Side-chain substitutions in a minibinder against the chaperone NapD

The binder covers a surface of the bacterial chaperone NapD made mostly of β-strands, where valine, isoleucine and tyrosine side chains lie among small polar and acidic ones. It is an 83-residue minibinder that lays its first and fourth helices against these strands.

Target sequence: MKQQTEMEYHVTSLVVHAAPGTLEAVTTAIQALEGAEVHASSPEGKLVVTLEGESQGEILDNVEAINRLPGILSSSLIYHQVDSEPVSQTKEIKSEETP

Starting binder sequence: SRRERLLRLYIRMFMRFLRRIGREIGLAEEVRRRLREIRREPSLEAQLRGLVSLFREVAPDADEIGRMFARFAEHTERRFVSQ

A model of the two together, with the target as the first chain:
């Protein structure tokens, strides 16, 4: 069994809304998560965040971790992108496993 | 490489968002044409630089999230091009 499909990279962009008094703590907590990056913030407490991972489950775990942070009012998914290019080793076979 | 694959994902995300802004502000065809020119650039760094420039052109007419994405693109350029 080859591991071509296990070399997936997922990037999800979120807009996270945090209470203004919690913005510094929330930013620090998000940056401590593996694969998370804060790219921009607003005075109203909005943050643009990306989550990177090798599976959808890792992304969802980080979304849940963010949603549990004290001060989080909401989070909105903007885009989810996956790069699952198969390794060109042989012709691929997708007879029964993957859709 | 890993860095290159990530940069491609960010570039695709920015192109999708710019198309959305273009439709929202009535410049869909012009943005689409600019994106085709940007894709001709020989390096991913040049493509990202072009995307940042296009964000700056459309951001004044965009809403708050569009303006935040322009900042997002600038931050990404600093991470991948300047470092």
């Amino acid at each position: 069994m080859k591991q071509q499909t296990e070399m997936e990279y997922h990037v999800t962009s979120l807009v996270v809304h945090a209470a203004p008094g919690t913005l510094e703590a929330v930013t620090t907590a998000i940056q401590a998560l593996e694969g998370a990056e804060v790219h921009a913030s607003s005075p109203e407490g909005k943050l643009v965040v990306t989550l990177e991972g090798e599976s959808q489950g890792e992304i969802l775990d980080n979304v849940e971790a963010i949603n549990r942070l004290p001060g989080i009012l909401s989070s909105s998914l903007i885009y989810h992108q996956v790069d699952s290019e198969p390794v060109s080793q042989t012709k691929e076979i997708k007879s029964e496993e993957t859709p | 490489s890993r860095r290159e694959r990530l940069l491609r994902l960010y570039i695709r995300m920015f192109m999708r968002f710019l198309r959305r802004i273009g439709r929202e502000i009535g410049l869909a065809e012009e943005v689409r044409r600019r994106l085709r020119e940007i894709r001709r650039e020989p390096s991913l760094e040049a493509q990202l630089r072009g995307l940042v420039s296009l964000f700056r052109e459309v951001a004044p007419d965009a809403d708050e999230i569009g303006r935040m994405f322009a900042r997002f693109a600038e931050h990404t350029e600093r991470r991948f091009v300047s470092q």

All structures and binding changes are computed for each variant, not measured. Each step applies its substitutions to the baseline, the best design so far, and its outcome belongs to those substitutions as a group.

In step 1, the Y10L+E64W+R79E variant is predicted to engage the target far less strongly than the starting design. No reliable binding pose emerges. Leucine cannot make the hydrogen bonds from binder Tyr10 to target Thr50 and Glu52, and tryptophan forfeits the salt bridge to target Lys46. R79E may also place a negative charge near target Glu37.

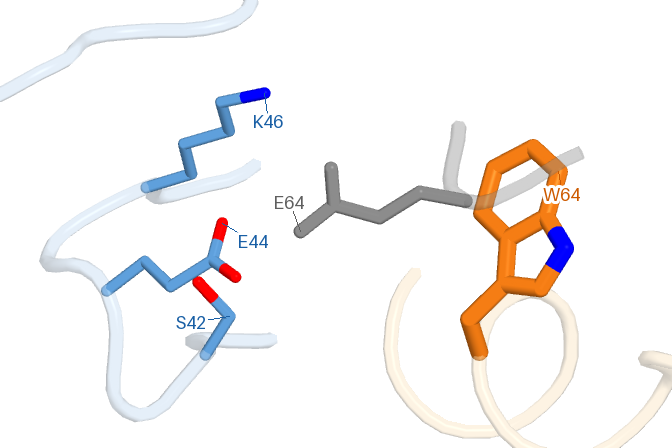
E64W overlaid on the earlier pose near target Ser42, Glu44 and Lys46, with the old side chain gray, the new one orange and target residues blue. Throughout, dashed lines are the polar contacts of just the one model drawn; the text counts only contacts that most of the models share.

In step 2, M68V+R71H+R79F is modelled as a much weaker binder, and its placement is uncertain. Binder Met68 lies against target Ser41, Ser42, Lys46, Leu47 and Val48, a patch that the shorter valine probably cannot span. Histidine may also miss the backbone of target Ser41, to which binder Arg71 hydrogen-bonds.

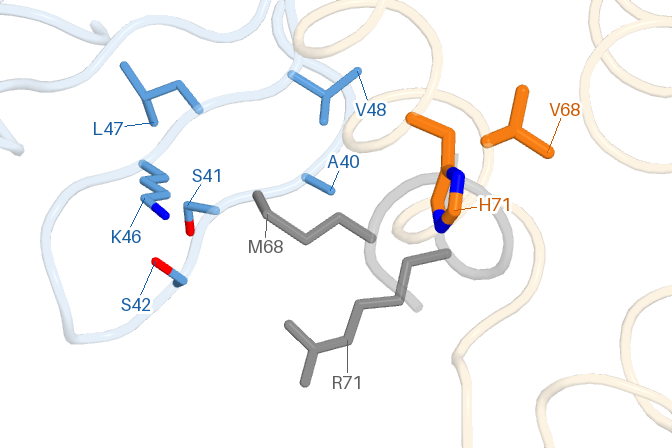
M68V+R71H overlaid on the earlier pose, with target Ser41, Ser42, Lys46 and Val48.

For step 3, R5K+Y10F+E64K, the prediction is much worse, with no well-defined complex. Phenylalanine keeps the ring of binder Tyr10 but lacks its hydrogen-bonding hydroxyl, and E64K turns an attraction to target Lys46 into a likely repulsion. Lysine preserves the charge of binder Arg5, though perhaps not its backbone bonds to target Met7 and Asp83.

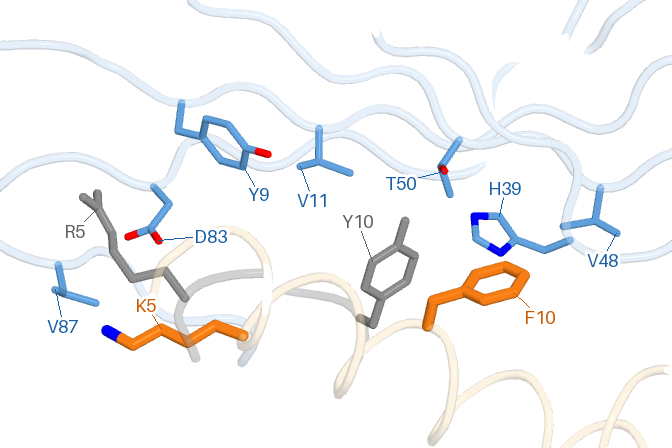
R5K+Y10F with target Tyr9, Val11, Thr50 and Asp83.

In step 4, R8K+L9S+M13L is expected to weaken binding greatly, and the binder cannot be placed reliably. Binder Arg8 has no lasting target contact, whereas Leu9 and Met13 together cover target Val11 and its neighbours. A small, polar serine at position 9 would remove much of that nonpolar cover.

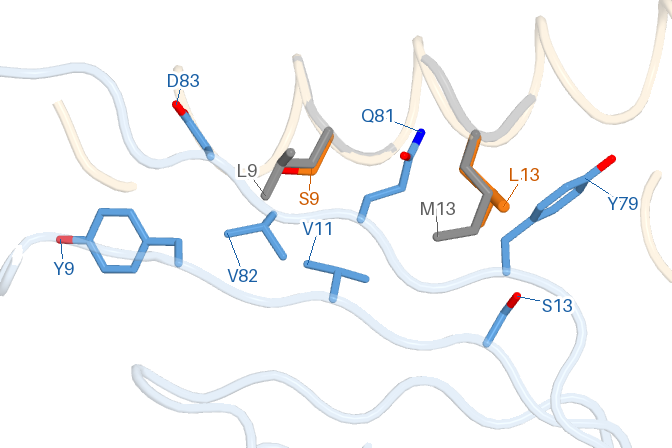
L9S+M13L overlaid on the earlier pose, with target Tyr9, Val11, Tyr79 and Gln81.

The R5A+F69D+F72G variant of step 5 engages the target far less strongly in the prediction, without settling into a clear position. Alanine gives up the salt bridge to target Asp83, and the rings that met target Ile78, His39, Val48 and Thr50 are gone. Glycine may also loosen helix 4.

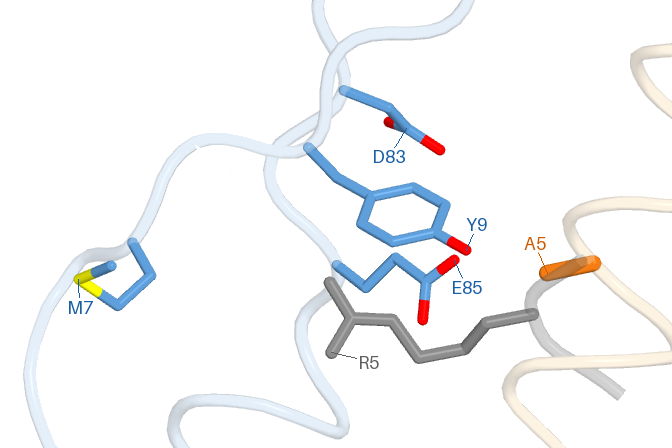
R5A with target Met7, Tyr9, Asp83 and Glu85.

In step 6, I65L+F72L+H75R is a stronger predicted binder and replaces the starting design as the baseline. Binder Leu65 reaches target Val15, where isoleucine had no steady partner, and Leu72 stays against target His39 and Thr50. Binder Arg75 keeps the hydrogen bond to target His39 and adds a salt bridge to Glu37 beside it. These gains appear to outweigh the losses, which include the hydrogen bond from binder Tyr10 to target Thr50.

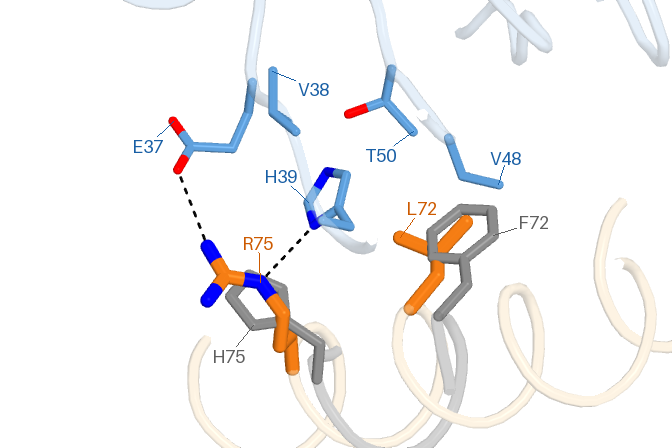
F72L+H75R with target Glu37, His39, Val48 and Thr50.

The computed verdict on step 7, R2M+M13H+R75Y, is much worse, and no dependable pose results. The salt bridges from binder Arg2 and Arg75 to target Glu54 and Glu37 can no longer form. Histidine is also a more polar partner than methionine for the ring of target Tyr79.

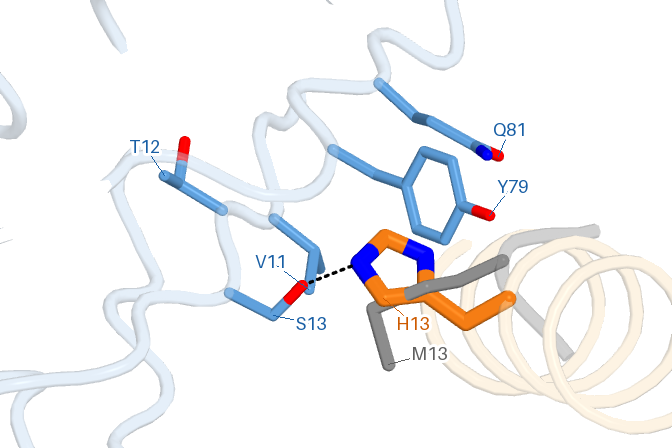
M13H with target Val11, Ser13, Tyr79 and Gln81.

In step 8, E64K+R71T+R75L is expected to weaken binding sharply, leaving the complex unresolved. E64K removes a like charge near target Glu44, but any benefit is evidently outweighed. One plausible cost is that leucine cannot reproduce the polar bonds from binder Arg75 to target Glu37 and His39.

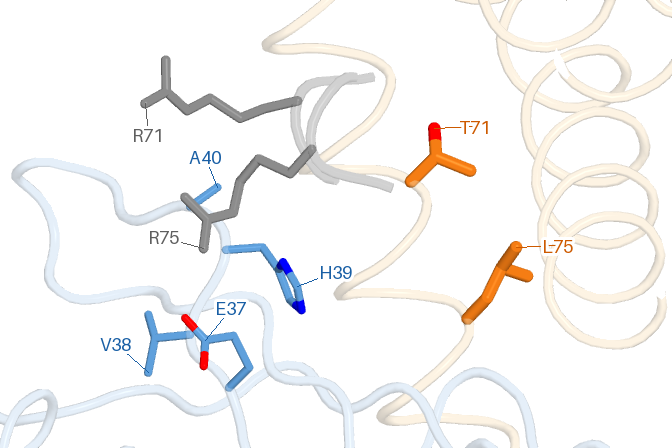
R71T+R75L overlaid on the earlier pose, with target Glu37, His39 and Ala40.

In step 9, the Y10W+F17Y+L72Q variant is predicted to hold the target far less strongly than the baseline. Its own contacts are uncertain. Tryptophan may be too bulky where binder Tyr10 meets target Val11 and Glu52, while glutamine brings a polar amide to the spot where leucine rests on target His39 and Thr50.

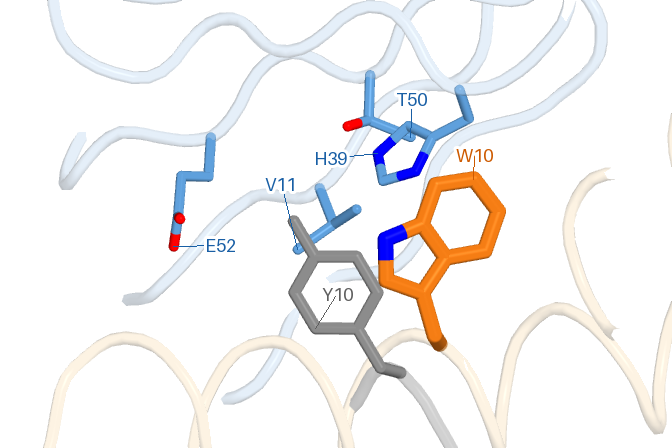
Y10W with target Val11, His39, Thr50 and Glu52.

In step 10, L9D+R16M+M68S is a far weaker binder in the model and lacks a convincing pose. Binder Leu9 and Met68 each cover a broad patch of the target, and both become short and polar. The new aspartate would also face the like charge of target Asp83.

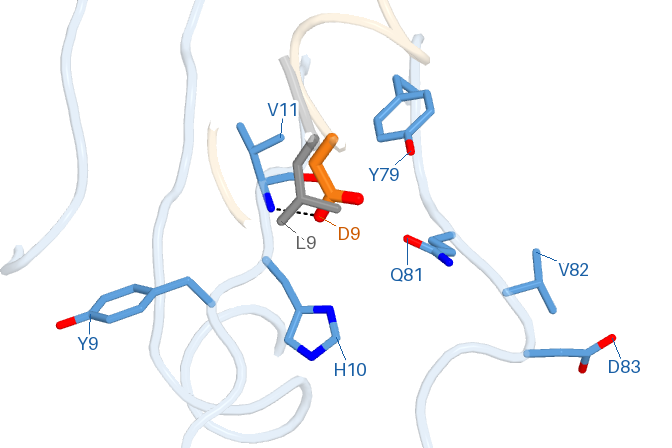
L9D with target Tyr9, Val11, Gln81 and Asp83.

Step 11, R5F+M68L+F69Y, is predicted to be much worse. Binder Phe5 still lies against target Tyr9 but has no salt bridge to Asp83, and binder Leu68 no longer reaches target Lys46 or Leu47. Binder Tyr69 gains a hydrogen bond to target Ser13 while losing target Ile78. The new bond apparently does not repay these losses.

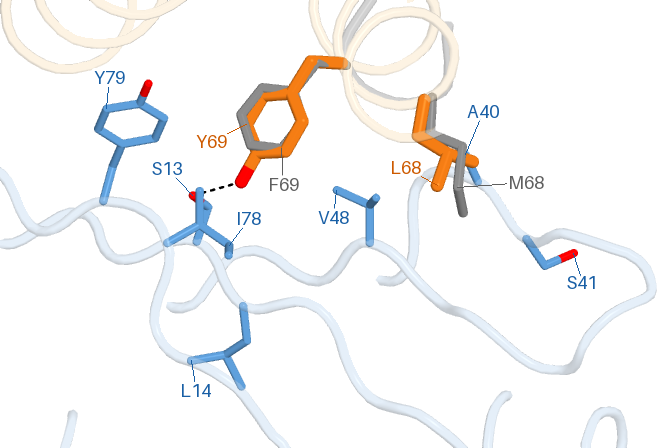
M68L+F69Y with target Ser13, Ala40, Ser41, Val48 and Ile78.

In step 12, L9V+M13L+F17W is expected to reduce binding substantially, and the binder's position becomes uncertain. The side chains remain hydrophobic, which suggests that shape also matters on helix 1. Valine has less reach than leucine, and the other replacements add branching or bulk beside target Tyr79.

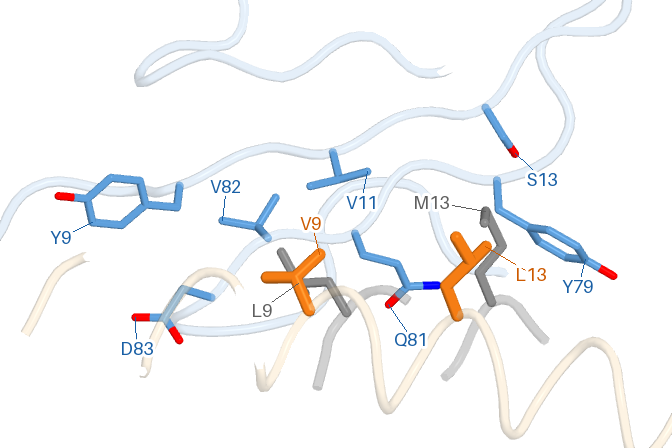
L9V+M13L with target Tyr9, Val11, Tyr79 and Gln81.

The L9Q+R12K+R71M variant of step 13 is computed to engage the target much less strongly. Binder Gln9 hydrogen-bonds to target Tyr79 but loses leucine's contacts with target Tyr9, His10, Val82 and Asp83. Binder Lys12 lacks arginine's bond to the backbone of target Val82, and the salt bridge to target Glu54 disappears. Binder Met71 still touches target Ala40, so the cost may lie mainly on helix 1.

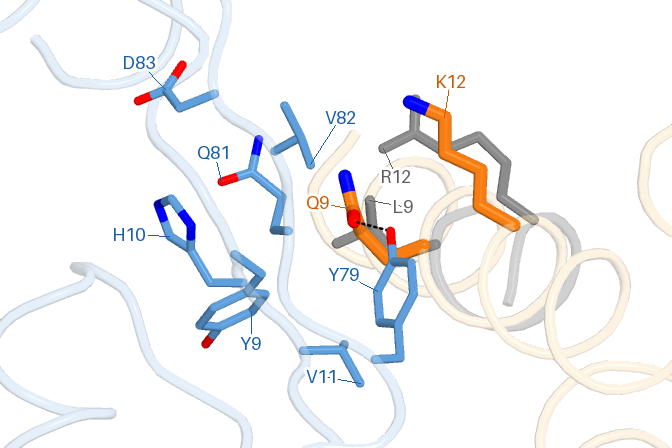
L9Q+R12K with target Val11, Tyr79, Gln81 and Val82.

In step 14, R2V+R16L+F69Y is a much weaker predicted binder, with no trustworthy pose. Valine cannot pair with target Glu54 as binder Arg2 does, and the added hydroxyl at position 69 may fit poorly beside target Val48 and Ile78.

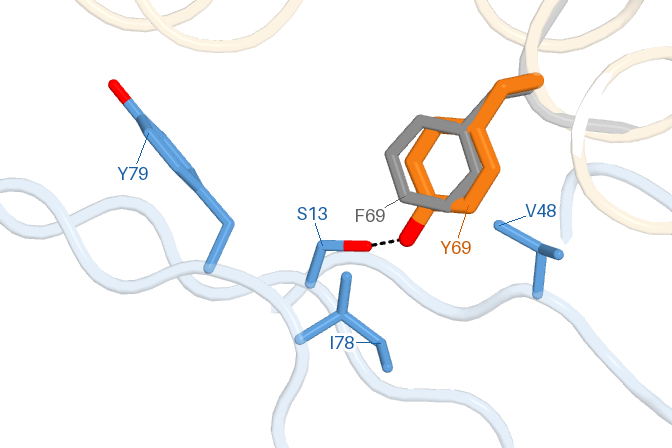
F69Y with target Ser13, Val48, Ile78 and Tyr79.

For step 15, I11V+L44P+F69W, the modelled result is far worse. The contacts explain little: binder Trp69 loses target Ser13 but retains Val48 and Ile78, and the other two positions have no steady target partner. Proline may disrupt the binder's third helix, or tryptophan may crowd the interface.

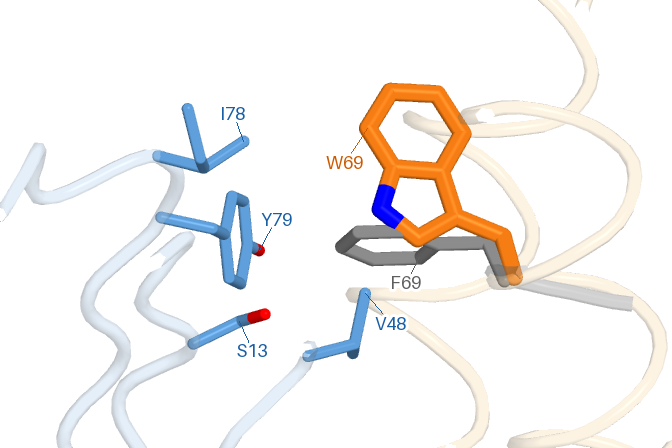
F69W with target Ser13, Val48, Ile78 and Tyr79.

In step 16, R16E+F69L+R71T is expected to improve binding and becomes the baseline. Binder Glu16 and Thr71 keep their predecessors' contacts with target Tyr79 and Ala40. The smaller Leu69 touches only target Val48, while binder Phe17 now meets target Ile78, binder Arg20 hydrogen-bonds to that residue's backbone, and binder Met13 regains target Val11. Less bulk at position 69 may let helix 1 settle closer. R71T also appeared in step 8, so a losing group can contain an acceptable substitution.

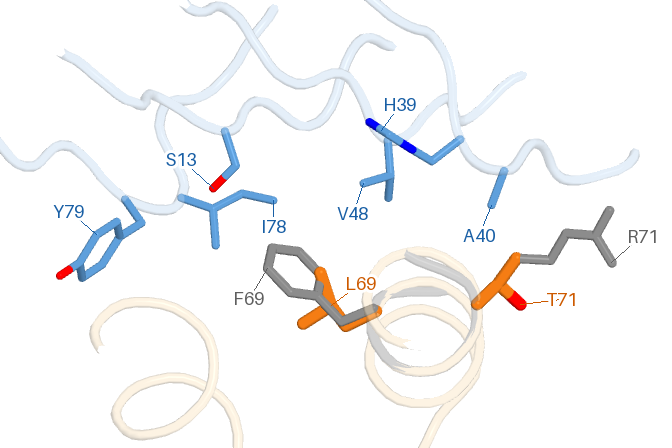
F69L+R71T with target Ala40, Val48, Ile78 and Tyr79.

In step 17, the R12Q+E37R+A59R variant is predicted to engage the target about as strongly as the baseline, which is retained. Binder position 12 only grazes the target before and after, and binder positions 37 and 59 make no lasting contact. The contact between binder Met13 and target Val11 lapses without evident cost.

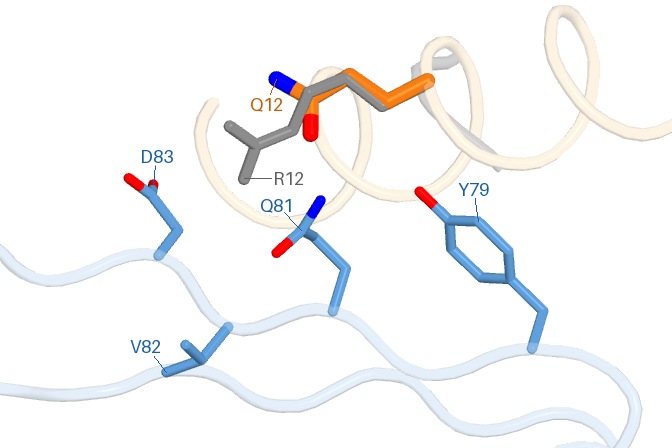
R12Q with target Tyr79, Gln81, Val82 and Asp83.

The best design overall is that of step 16, which carries I65L+F72L+H75R and R16E+F69L+R71T. It is predicted to bind far better than the starting design, with a confidently modelled interface.

Final binder sequence: SRRERLLRLYIRMFMEFLRRIGREIGLAEEVRRRLREIRREPSLEAQLRGLVSLFREVAPDADELGRMLATLAERTERRFVSQ

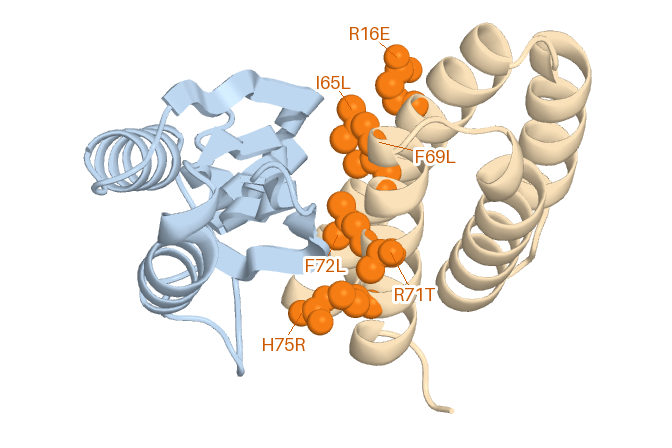
The final complex, with the target pale blue, the binder pale orange and side chains that differ from the start as orange spheres.

The predictions favor a closely fitted nonpolar centre bordered by arginines that meet the target's acidic residues, although no substitution is tested alone. On binder helix 1, they favor Leu9, Met13 and Phe17 across target Val11, Ile78 and Tyr79, with Tyr10 offering a hydroxyl to target Glu52. On helix 4, they favor a long, flexible Met68 between target Ala40 and Val48, and leucines at positions 65, 69 and 72 against target Val15, Val48 and Thr50. Around this centre, binder Arg2 pairs with target Glu54, Arg5 with target Asp83 and Glu85, Arg75 with target Glu37, and Arg79 with target Glu52.

Binder positions 16 and 71 accept more than one kind of side chain, as do 12, 37 and 59. The predictions disfavor groups of substitutions that shorten Leu9 or Met68 or make them polar, enlarge position 69, replace Tyr10, remove the salt-bridging arginines, or put proline or glycine into a helix.